# Antibody variants against ribosomal protein eS17

Our target is the archaeal small ribosomal subunit protein eS17.

Target sequence: MGRVRPTHIKRAAEKLMDSYSDRFSDNFEKNKKNLENLINTDSKKVKNRVAGYITSTLSSKERS

Starting antibody Fv, numbered sequentially along each chain: VH: EVQLVQSGAEVKKPGASVKVSCKASGYTGLFNLFHWVRQAPGQGLEWIGYIILRNGKTTYRRKFQGRVTMTADTSTSTVYMELSSLRSEDTAVYYCARNSYRRLGGNVLVYWGQGTLVTVSS VL: DVQVTQSPSSLSASVGDRVTITCRSSQSLLDDNGSNRLSWYLHKPGKAPQLLIYEASNRASGVPDRFSGSGSGTDFTLTISSLQPEDFATYYCQQDYSSPVTFGQGTKVEIK

Co-folded model of the target and the binder:
């Protein structure tokens, strides 16, 4: 009952990016620190998974 | 390679509106931000605001609130900026610019369009 | 709004000169991640602006190593170690610490 499903992680991450995409980047550690002020959860695993989803979604594969 | 191509120059009378387009080619992510920046003759760069491609959410500089409308067409990777109630001081070159999330954030302006001259004359 | 102010407003220089431009912010641009939210752009007449430096000191892709950025907090510097003919342009600093994004007034670098 205390586990967060992958759908919850995706939904939470997308809502955060919809509101704060200018605050995030492709850097996991920076995104994780920014999340500490934006979500209210005691779970390190949830924070890490949300940060990971944001990081991977915002990564850009532009031509070099 | 990412390229931003803007619509051509416009001449308008005071009180009219202008709508400038900016079409992106190359990779564009859904959460990329398209910024608009202008430069009036003899002046520096002035930020107008941005739009997020995915959901059309906008943030405008307060001075333009109520006169600017930005829209996006995800199917063509094109964003638009419309400025209404034009005045002579709105004469400027208008640039669109896009961010990159590769080691950067949403408000660093990496890719720039060629600029669109809008002239407002009575 | 956060104000950024450049100095000088213009300068004359010769090819090969070392050029230094400063940018001062009305408040610290150092964010909670320890990044300075300050970028530098080059702008030539008739062309689009070009990003040179982001986060105060990182060169953007393709920018020659004669361009360097330094500083932290409120005081920032762009240095061109040996000015080249293509470097005659107007330079802008830009903060993105807080909305709205703001630019400095520009520094025009002219041929002596």
């Amino acid at each position: 009952m205390g586990r967060v499903r992958p759908t919850h992680i995706k939904r939470a991450a997308e809502k955060l990016m919809d509101s704060y995409s200018d605050r995030f980047s492709d850097n996991f550690e920076k995104n994780k620190k920014n999340l500490e002020n934006l979500i209210n959860t005691d779970s390190k695993k949830v924070k890490n998974r949300v940060a990971g989803y944001i990081t991977s979604t915002l990564s850009s594969k532009e031509r070099s | 390679e990412v390229q931003l191509v803007q619509s051509g120059a416009e001449v308008k009378k005071p009180g009219a509106s202008v709508k400038v387009s900016c079409k992106a080619s190359g990779y564009t992510g859904l959460f990329n931000l398209f910024h608009w920046v202008r430069q009036a003759p003899g002046q520096g760069l002035e930020w107008i605001g941005y739009i997020i491609l995915r959901n059309g959410k906008t943030t405008y500089r307060r001075k333009f609130q109520g006169r600017v409308t930005m829209t996006a067409d995800t199917s063509t990777s094109t964003v638009y900026m419309e400025l209404s109630s034009l005045r002579s001081e709105d004469t400027a070159v208008y640039y669109c610019a896009r961010n990159s999330y590769r080691r950067l954030g949403g408000n660093v302006l990496v890719y720039w369009g060629q600029g669109t001259l809008v002239t407002v004359s009575s | 709004d956060v104000q950024v102010t450049q100095s000088p407003s213009s300068l004359s220089a010769s090819v090969g000169d070392r050029v230094t431009i400063t940018c001062r912010s009305s408040q610290s641009l150092l964010d909670d991640n320890g990044s300075n939210r300050l970028s530098w752009y080059l702008h030539k007449p008739g062309k689009a602006p070009q990003l040179l430096i982001y986060e105060a000191s990182n060169r953007a892709s393709g920018v020659p190593d004669r361009f360097s950025g330094s500083g932290s907090g409120t005081d920032f510097t762009l240095t061109i170690s040996s000015l080249q003919p293509e470097d005659f342009a107007t330079y802008y600093c830009q903060q993105d610490y807080s909305s709205p994004v703001t630019f400095g007034q520009g520094t025009k670098v002219e041929i002596k």

Every structure and binding outcome here is a computational estimate, and none has been measured.

## Heavy Tyr27 to Ser, Arg54 to Asn and Asn107 to Trp

We try these swaps together, and predicted binding drops sharply. In the starting design, heavy Tyr27 rests against target Glu62, heavy Arg54 forms a salt bridge with target Asp18, and heavy Asn107 hydrogen-bonds to target Asp22. The variant cannot be placed reliably, so we cannot say which contact matters most. The start remains the parent, our best design so far.

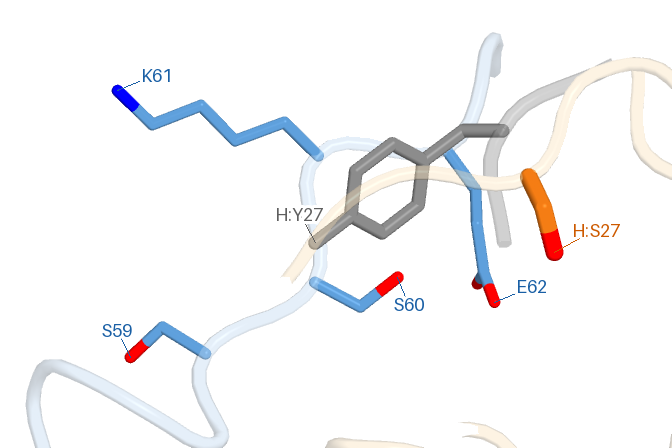
Heavy Tyr27 to Ser, overlaid on the parent's pose, with the old side chain gray, the new one orange and target Ser59 to Glu62 blue. Throughout, dashed lines are the polar contacts of just the one model drawn; the text counts only contacts that most of the models share.

## Heavy Tyr50 to Trp, Asn55 to Gly and Gly106 to Arg

As a result of these swaps, much predicted affinity is lost. The parent's heavy Tyr50 lies against target Asp22, heavy Asn55 hydrogen-bonds to target Asp18, and heavy Gly106 grazes target Asp22 and Phe24. Added bulk could crowd this patch, but we have no dependable structure to check.

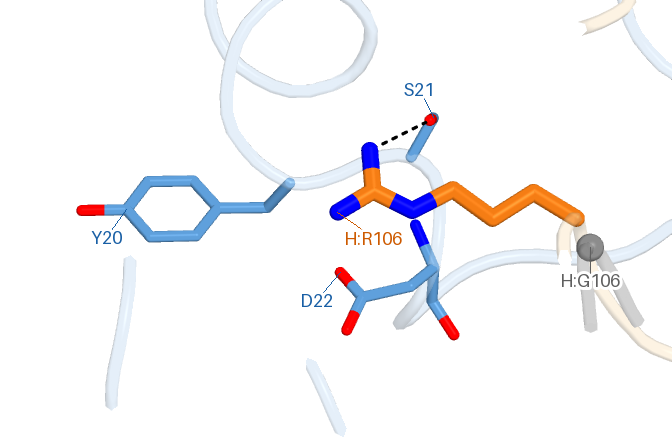
Heavy Gly106 to Arg, with target Tyr20, Ser21 and Asp22.

## Heavy Gly29 to Asn and Phe31 to Tyr

According to the structural model, this pair increases binding. Heavy Gly29 has no stable partner, whereas asparagine's amide hydrogen-bonds to the backbone of target Thr57. Heavy Tyr31 keeps the ring's packing against target Met17, Thr57 and Leu58 and also reaches Asp18 and Ser21, a polar edge that may suit its hydroxyl. Heavy Asn107 loses its bond to target Asp22. Either swap could be responsible, and we carry both forward.

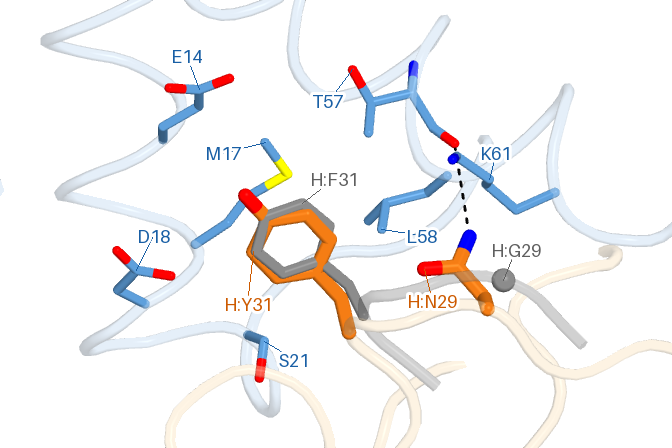
Heavy Gly29 to Asn and Phe31 to Tyr, with target Met17, Thr57 and Leu58.

## Heavy Gly105 to Arg and light Asp32 to Ile

We try one swap in each chain, and modelled binding rises. Where heavy Gly105 only brushes the target, arginine bonds to the backbone of target Asp22 and lies along Arg23. Light Ile32 trades a hydrogen bond from its backbone to target Lys33 for packing against Lys33 and Asn34. Even lysine and arginine offer hydrocarbon stems to pack against, which may help explain the gain. This variant becomes the parent.

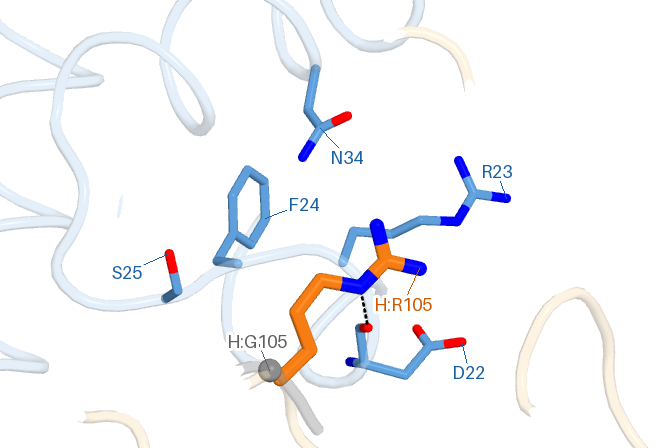
Heavy Gly105 to Arg, with target Asp22, Arg23 and Phe24.

## Heavy Leu30 to Lys and Tyr101 to Arg

With these swaps, predicted affinity is lost. Heavy Lys30 gives up leucine's packing against target Glu62. Heavy Arg101 hydrogen-bonds to target Ser21 and Phe24 and still touches Leu58, but lacks the tyrosine's packing against Phe24 and Ser25. New polar bonds apparently do not repay the lost packing, so we keep the parent.

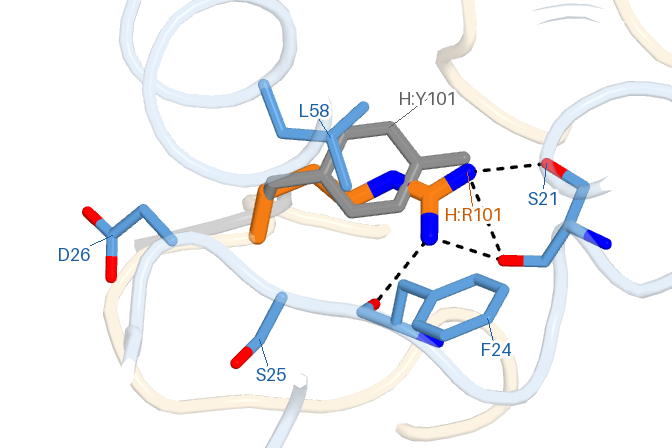
Heavy Tyr101 to Arg, with target Ser21, Phe24 and Leu58.

## Heavy Ile52 to Asn, Lys57 to Arg and Asn107 to Ile

In the model, this combination greatly decreases binding. Heavy Asn52 loses isoleucine's packing against target Asp18, heavy Arg57 shifts a hydrogen bond from the target's Asp18 backbone to Ser19, and heavy Ile107 stays against target Asp22. Heavy Arg54 also loses the parent's salt bridge to target Glu14. These modest changes do not fully explain so large a fall.

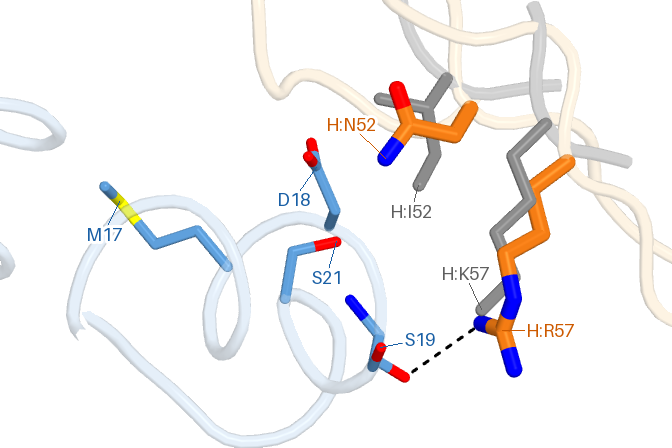
Heavy Ile52 to Asn and Lys57 to Arg, with target Asp18 and Ser19.

## Heavy Gly26 to Glu, Tyr31 to Asp and Tyr101 to His

We try this set, and predicted binding falls steeply, with no trustworthy placement. In the parent, the heavy Gly26 backbone bonds to target Ser64, and both tyrosines lean on target Leu58. A charged aspartate is probably a poor match for that greasy surface, although we cannot isolate its effect.

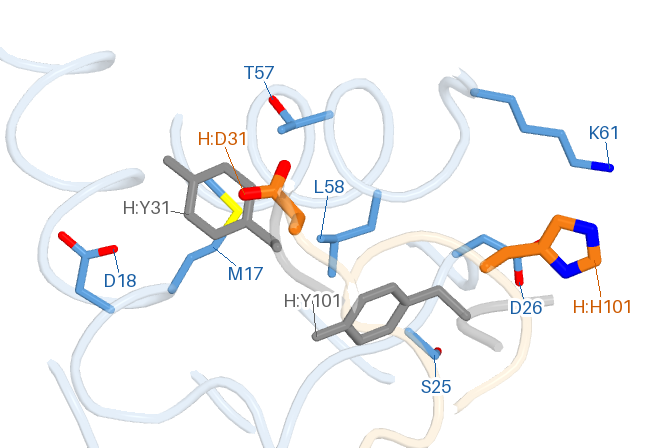
Heavy Tyr31 to Asp and Tyr101 to His, overlaid on the parent's pose, with target Met17, Asp26 and Leu58.

## Heavy Tyr101 to Asn and Gly106 to Ile

These swaps cost a great deal of predicted affinity, and the complex becomes uncertain. Asparagine is probably too small to replace the ring against target Phe24, Ser25 and Leu58. Isoleucine adds a branched side chain where glycine skims target Ser21, Asp22 and Phe24.

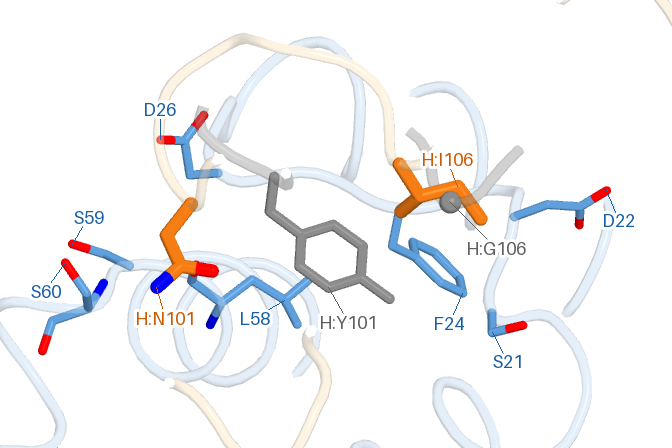
Heavy Tyr101 to Asn and Gly106 to Ile, with target Asp22, Phe24 and Leu58.

## Heavy Asn55 to Glu, Lys57 to Asn and Arg102 to Gly

According to the model, these swaps decrease binding. Heavy Glu55 loses asparagine's hydrogen bond to target Asp18, while heavy Asn57 keeps the bond to that residue's backbone. Heavy position 102 hardly meets target Asp26 either way, but neighbouring heavy Arg103 loses its backbone bond there. Each swap makes the antibody less positive, which plausibly works against it near these aspartates.

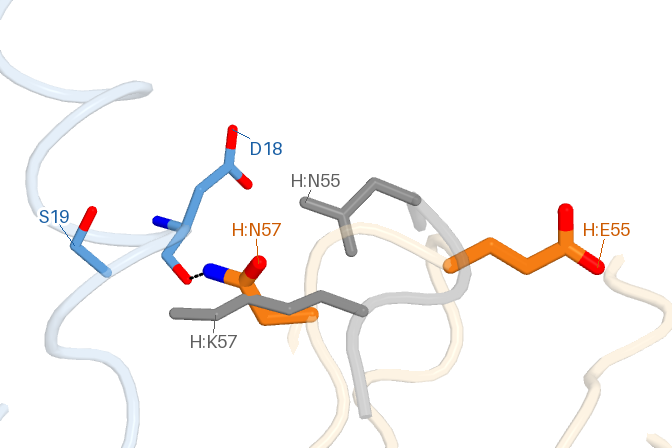
Heavy Asn55 to Glu and Lys57 to Asn, with target Asp18 and Ser19.

## Heavy Asn32 to His and Arg105 to Pro

We try this pair, and computed binding drops. Heavy position 32 has no lasting target contact before or after. Proline at heavy 105 still meets target Arg23, but it cannot donate a hydrogen bond, and the link to the target's Asp22 backbone disappears. That loss, or a stiffer loop, may be the cause.

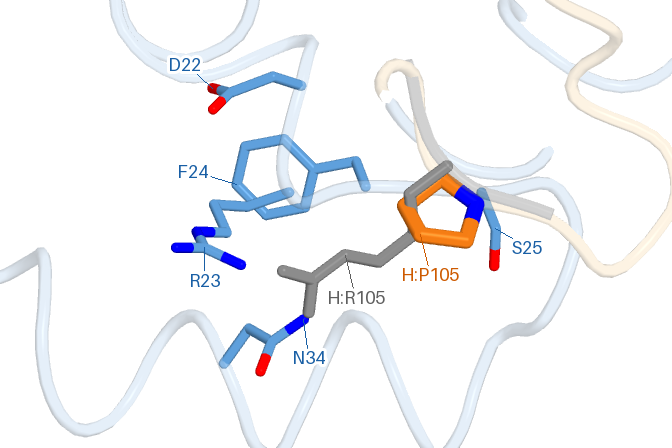
Heavy Arg105 to Pro, with target Asp22 and Arg23.

## Heavy Asn29 to Glu and Tyr101 to His

As a result of these swaps, predicted affinity falls a long way, and no reliable complex emerges. The parent's heavy Asn29 bonds to the backbone of target Thr57 and Ser60, and glutamate lacks its amide donor. Histidine, smaller and more polar than tyrosine, may also cover target Phe24 and Leu58 less well.

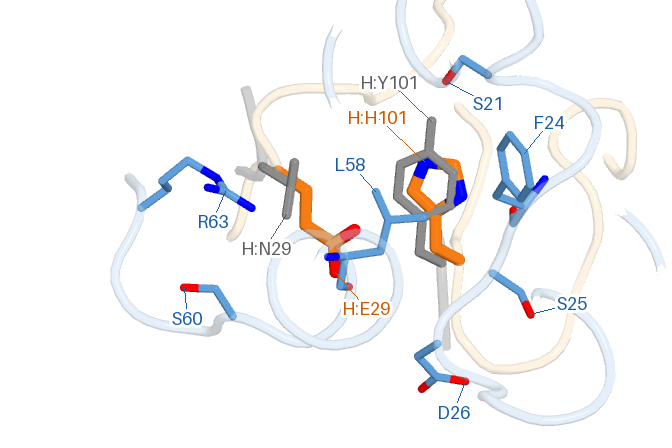
Heavy Asn29 to Glu and Tyr101 to His, with target Phe24, Leu58 and Ser60.

## Heavy Tyr27 to Phe, heavy Thr28 to Lys and light Ser35 to Asp

The model has this combination increasing binding. Heavy Phe27 lies against target Lys61 and Arg63 just as tyrosine does in the parent. Heavy Lys28 keeps the backbone pairing with target Glu62 and adds packing there. Light Asp35 turns a glancing contact with target Lys30 into a salt bridge. Both new charges face opposite ones, which may outweigh heavy Arg54 losing its bridge to target Glu14. All three swaps enter the parent.

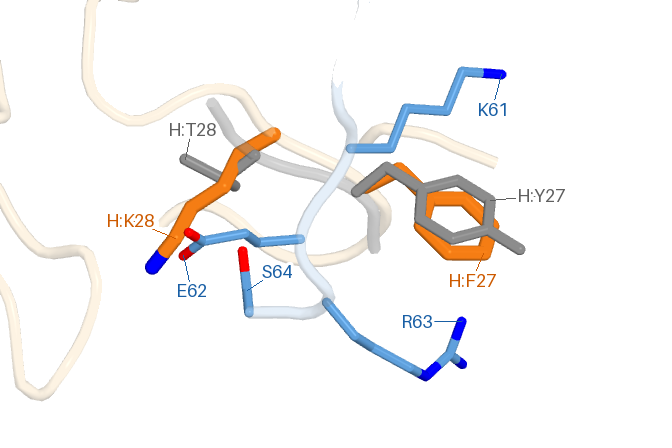
Heavy Tyr27 to Phe and Thr28 to Lys, with target Lys61, Glu62 and Arg63.

## Heavy Tyr101 to Ser, Leu104 to Phe and Gly106 to Ile

We try these, and predicted binding plunges, leaving no clear placement. Serine removes the ring that covers target Phe24 and Leu58. Heavy Leu104 only grazes the target, but heavy Gly106 now pairs backbone to backbone with target Asp22, a close approach that isoleucine may obstruct.

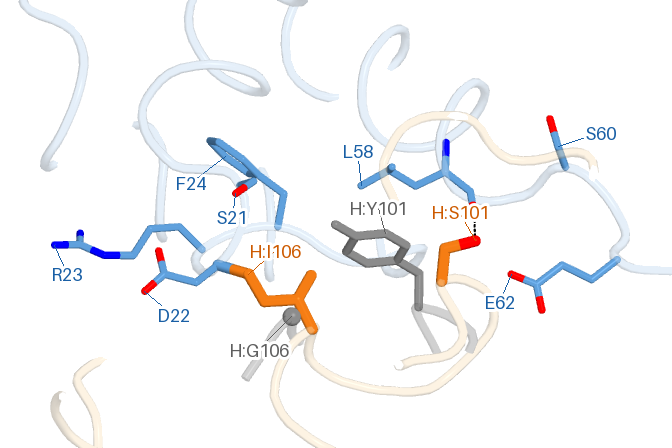
Heavy Tyr101 to Ser and Gly106 to Ile, with target Asp22, Phe24 and Leu58.

## Heavy Tyr50 to Phe and Gly106 to Leu

With this pair, much of the expected affinity is lost, along with any dependable pose. Heavy Tyr50 scarcely reaches target Asp22 and sheds only a hydroxyl. Our suspicion therefore falls on leucine, which could disturb the glycine's backbone bond to that same aspartate.

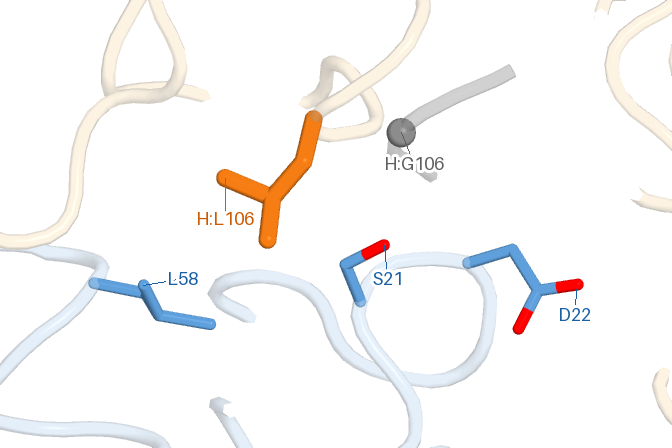
Heavy Gly106 to Leu, with target Ser21, Asp22 and Leu58.

## Heavy Leu30 to Ile, Arg54 to Lys and Tyr101 to Arg

According to the model, these swaps sharply decrease binding. Heavy Lys54 preserves the salt bridge to target Asp18, while heavy Arg101 again exchanges packing against target Phe24 and Ser25 for hydrogen bonds. Heavy Ile30 loses touch with target Glu62, and heavy Gly26 and Lys28 lose their backbone bonds to the target's tail. Loosening both regions may explain the size of the drop.

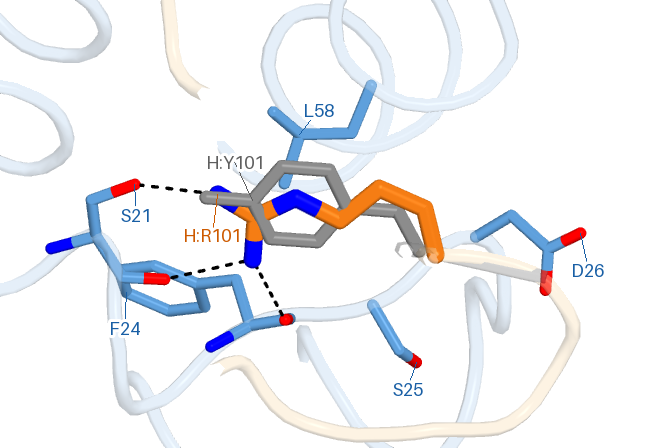
Heavy Tyr101 to Arg, with target Ser21, Phe24 and Ser25.

## Heavy Tyr101 to Trp, heavy Asn107 to Tyr and light Asn33 to Gly

We try this set, and modelled binding drops. Heavy Trp101 still covers target Phe24 and Leu58 but loses tyrosine's bond to the Ser21 backbone. Heavy Tyr107 meets target Asp22 more fully than asparagine does. Light Gly33, however, gives up hydrogen bonds to target Lys30 and Asn34, so the cost could lie in either chain.

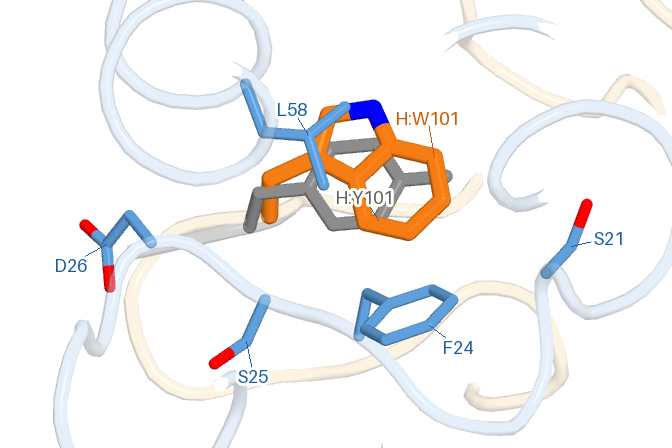
Heavy Tyr101 to Trp, with target Ser21, Phe24 and Leu58.

## Heavy Gly26 to His and Leu33 to Arg

These swaps bring a large loss of predicted affinity. Heavy Arg33 keeps leucine's contact with target Asp22 and adds hydrogen bonds to Ser21. But heavy His26 loses glycine's backbone bonds to target Ser64, heavy Phe27 leaves target Lys61 and Arg63, and heavy Lys28 unpairs from the target's Glu62 backbone. The weaker hold on the tail seems to outweigh the gains.

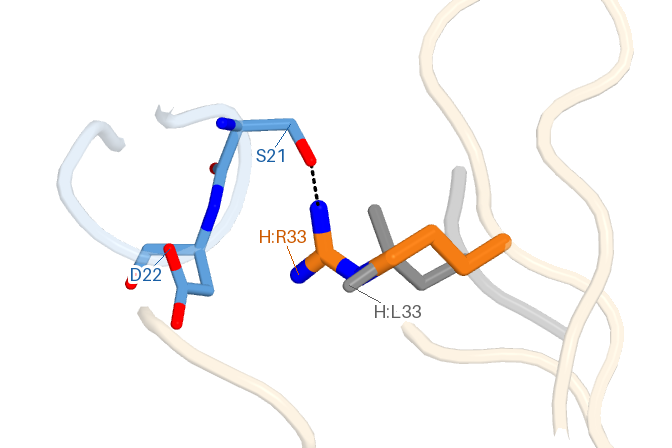
Heavy Leu33 to Arg, with target Ser21 and Asp22.

## Heavy Tyr31 to Val and Gly106 to Ala

In the model, this pair greatly decreases binding and gives no convincing complex. Valine probably cannot span target Met17, Thr57 and Leu58 as tyrosine does. Even alanine's methyl group may upset the backbone pairing with target Asp22, though we cannot separate the two effects.

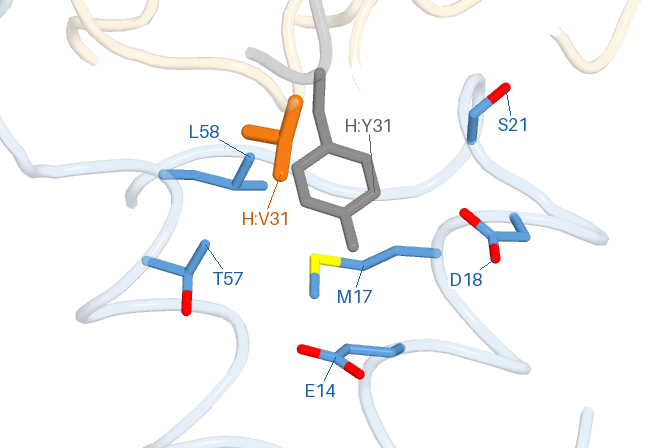
Heavy Tyr31 to Val, with target Met17, Thr57 and Leu58.

## The swaps we carry forward

Our best design combines heavy Tyr27 to Phe, Thr28 to Lys, Gly29 to Asn, Phe31 to Tyr and Gly105 to Arg with light Asp32 to Ile and Ser35 to Asp. It is predicted to bind far better than the start, with a confidently modelled interface.

Its sequence: VH: EVQLVQSGAEVKKPGASVKVSCKASGFKNLYNLFHWVRQAPGQGLEWIGYIILRNGKTTYRRKFQGRVTMTADTSTSTVYMELSSLRSEDTAVYYCARNSYRRLRGNVLVYWGQGTLVTVSS VL: DVQVTQSPSSLSASVGDRVTITCRSSQSLLDINGDNRLSWYLHKPGKAPQLLIYEASNRASGVPDRFSGSGSGTDFTLTISSLQPEDFATYYCQQDYSSPVTFGQGTKVEIK

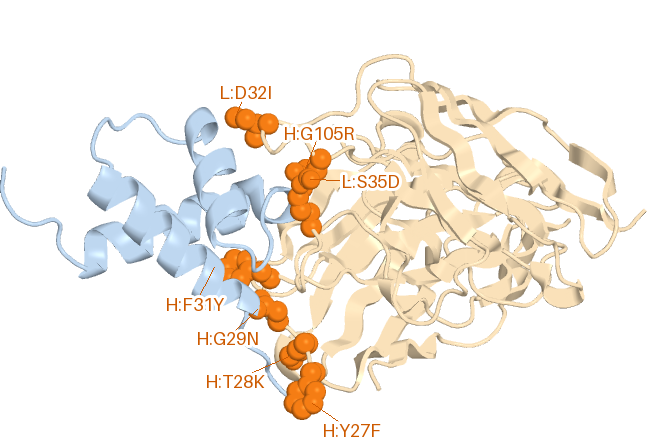
The whole complex, with the target pale blue, the antibody pale orange and side chains that differ from the start as orange spheres.

So what does eS17 want from a binder? Because the swaps come in groups, each position's role is an inference. At the centre, the predictions favor tyrosines at heavy 31 and 101, covering target Met17, Phe24 and Leu58. Beside them, they favor arginine at heavy 105 against target Arg23, and glycine at heavy 106 against the target's Asp22 backbone.

Toward the target's tail, they favor backbone bonds from heavy Gly26 and Lys28, an amide at heavy 29, and hydrophobic packing from heavy Phe27 and Leu30. At the edges, they favor complementary partners: heavy Arg54 and Asn55 for target Asp18, light Asp35 and Glu55 for target Lys30, and light Ile32 and Asn33 for target Lys33 and Asn34.

They argue against added bulk at heavy 106, replacing heavy Tyr101, removing the ring at heavy 31, and putting negative charge near target Asp18. They also suggest that extra hydrogen bonds are a poor trade for ring packing or for the hold on the tail.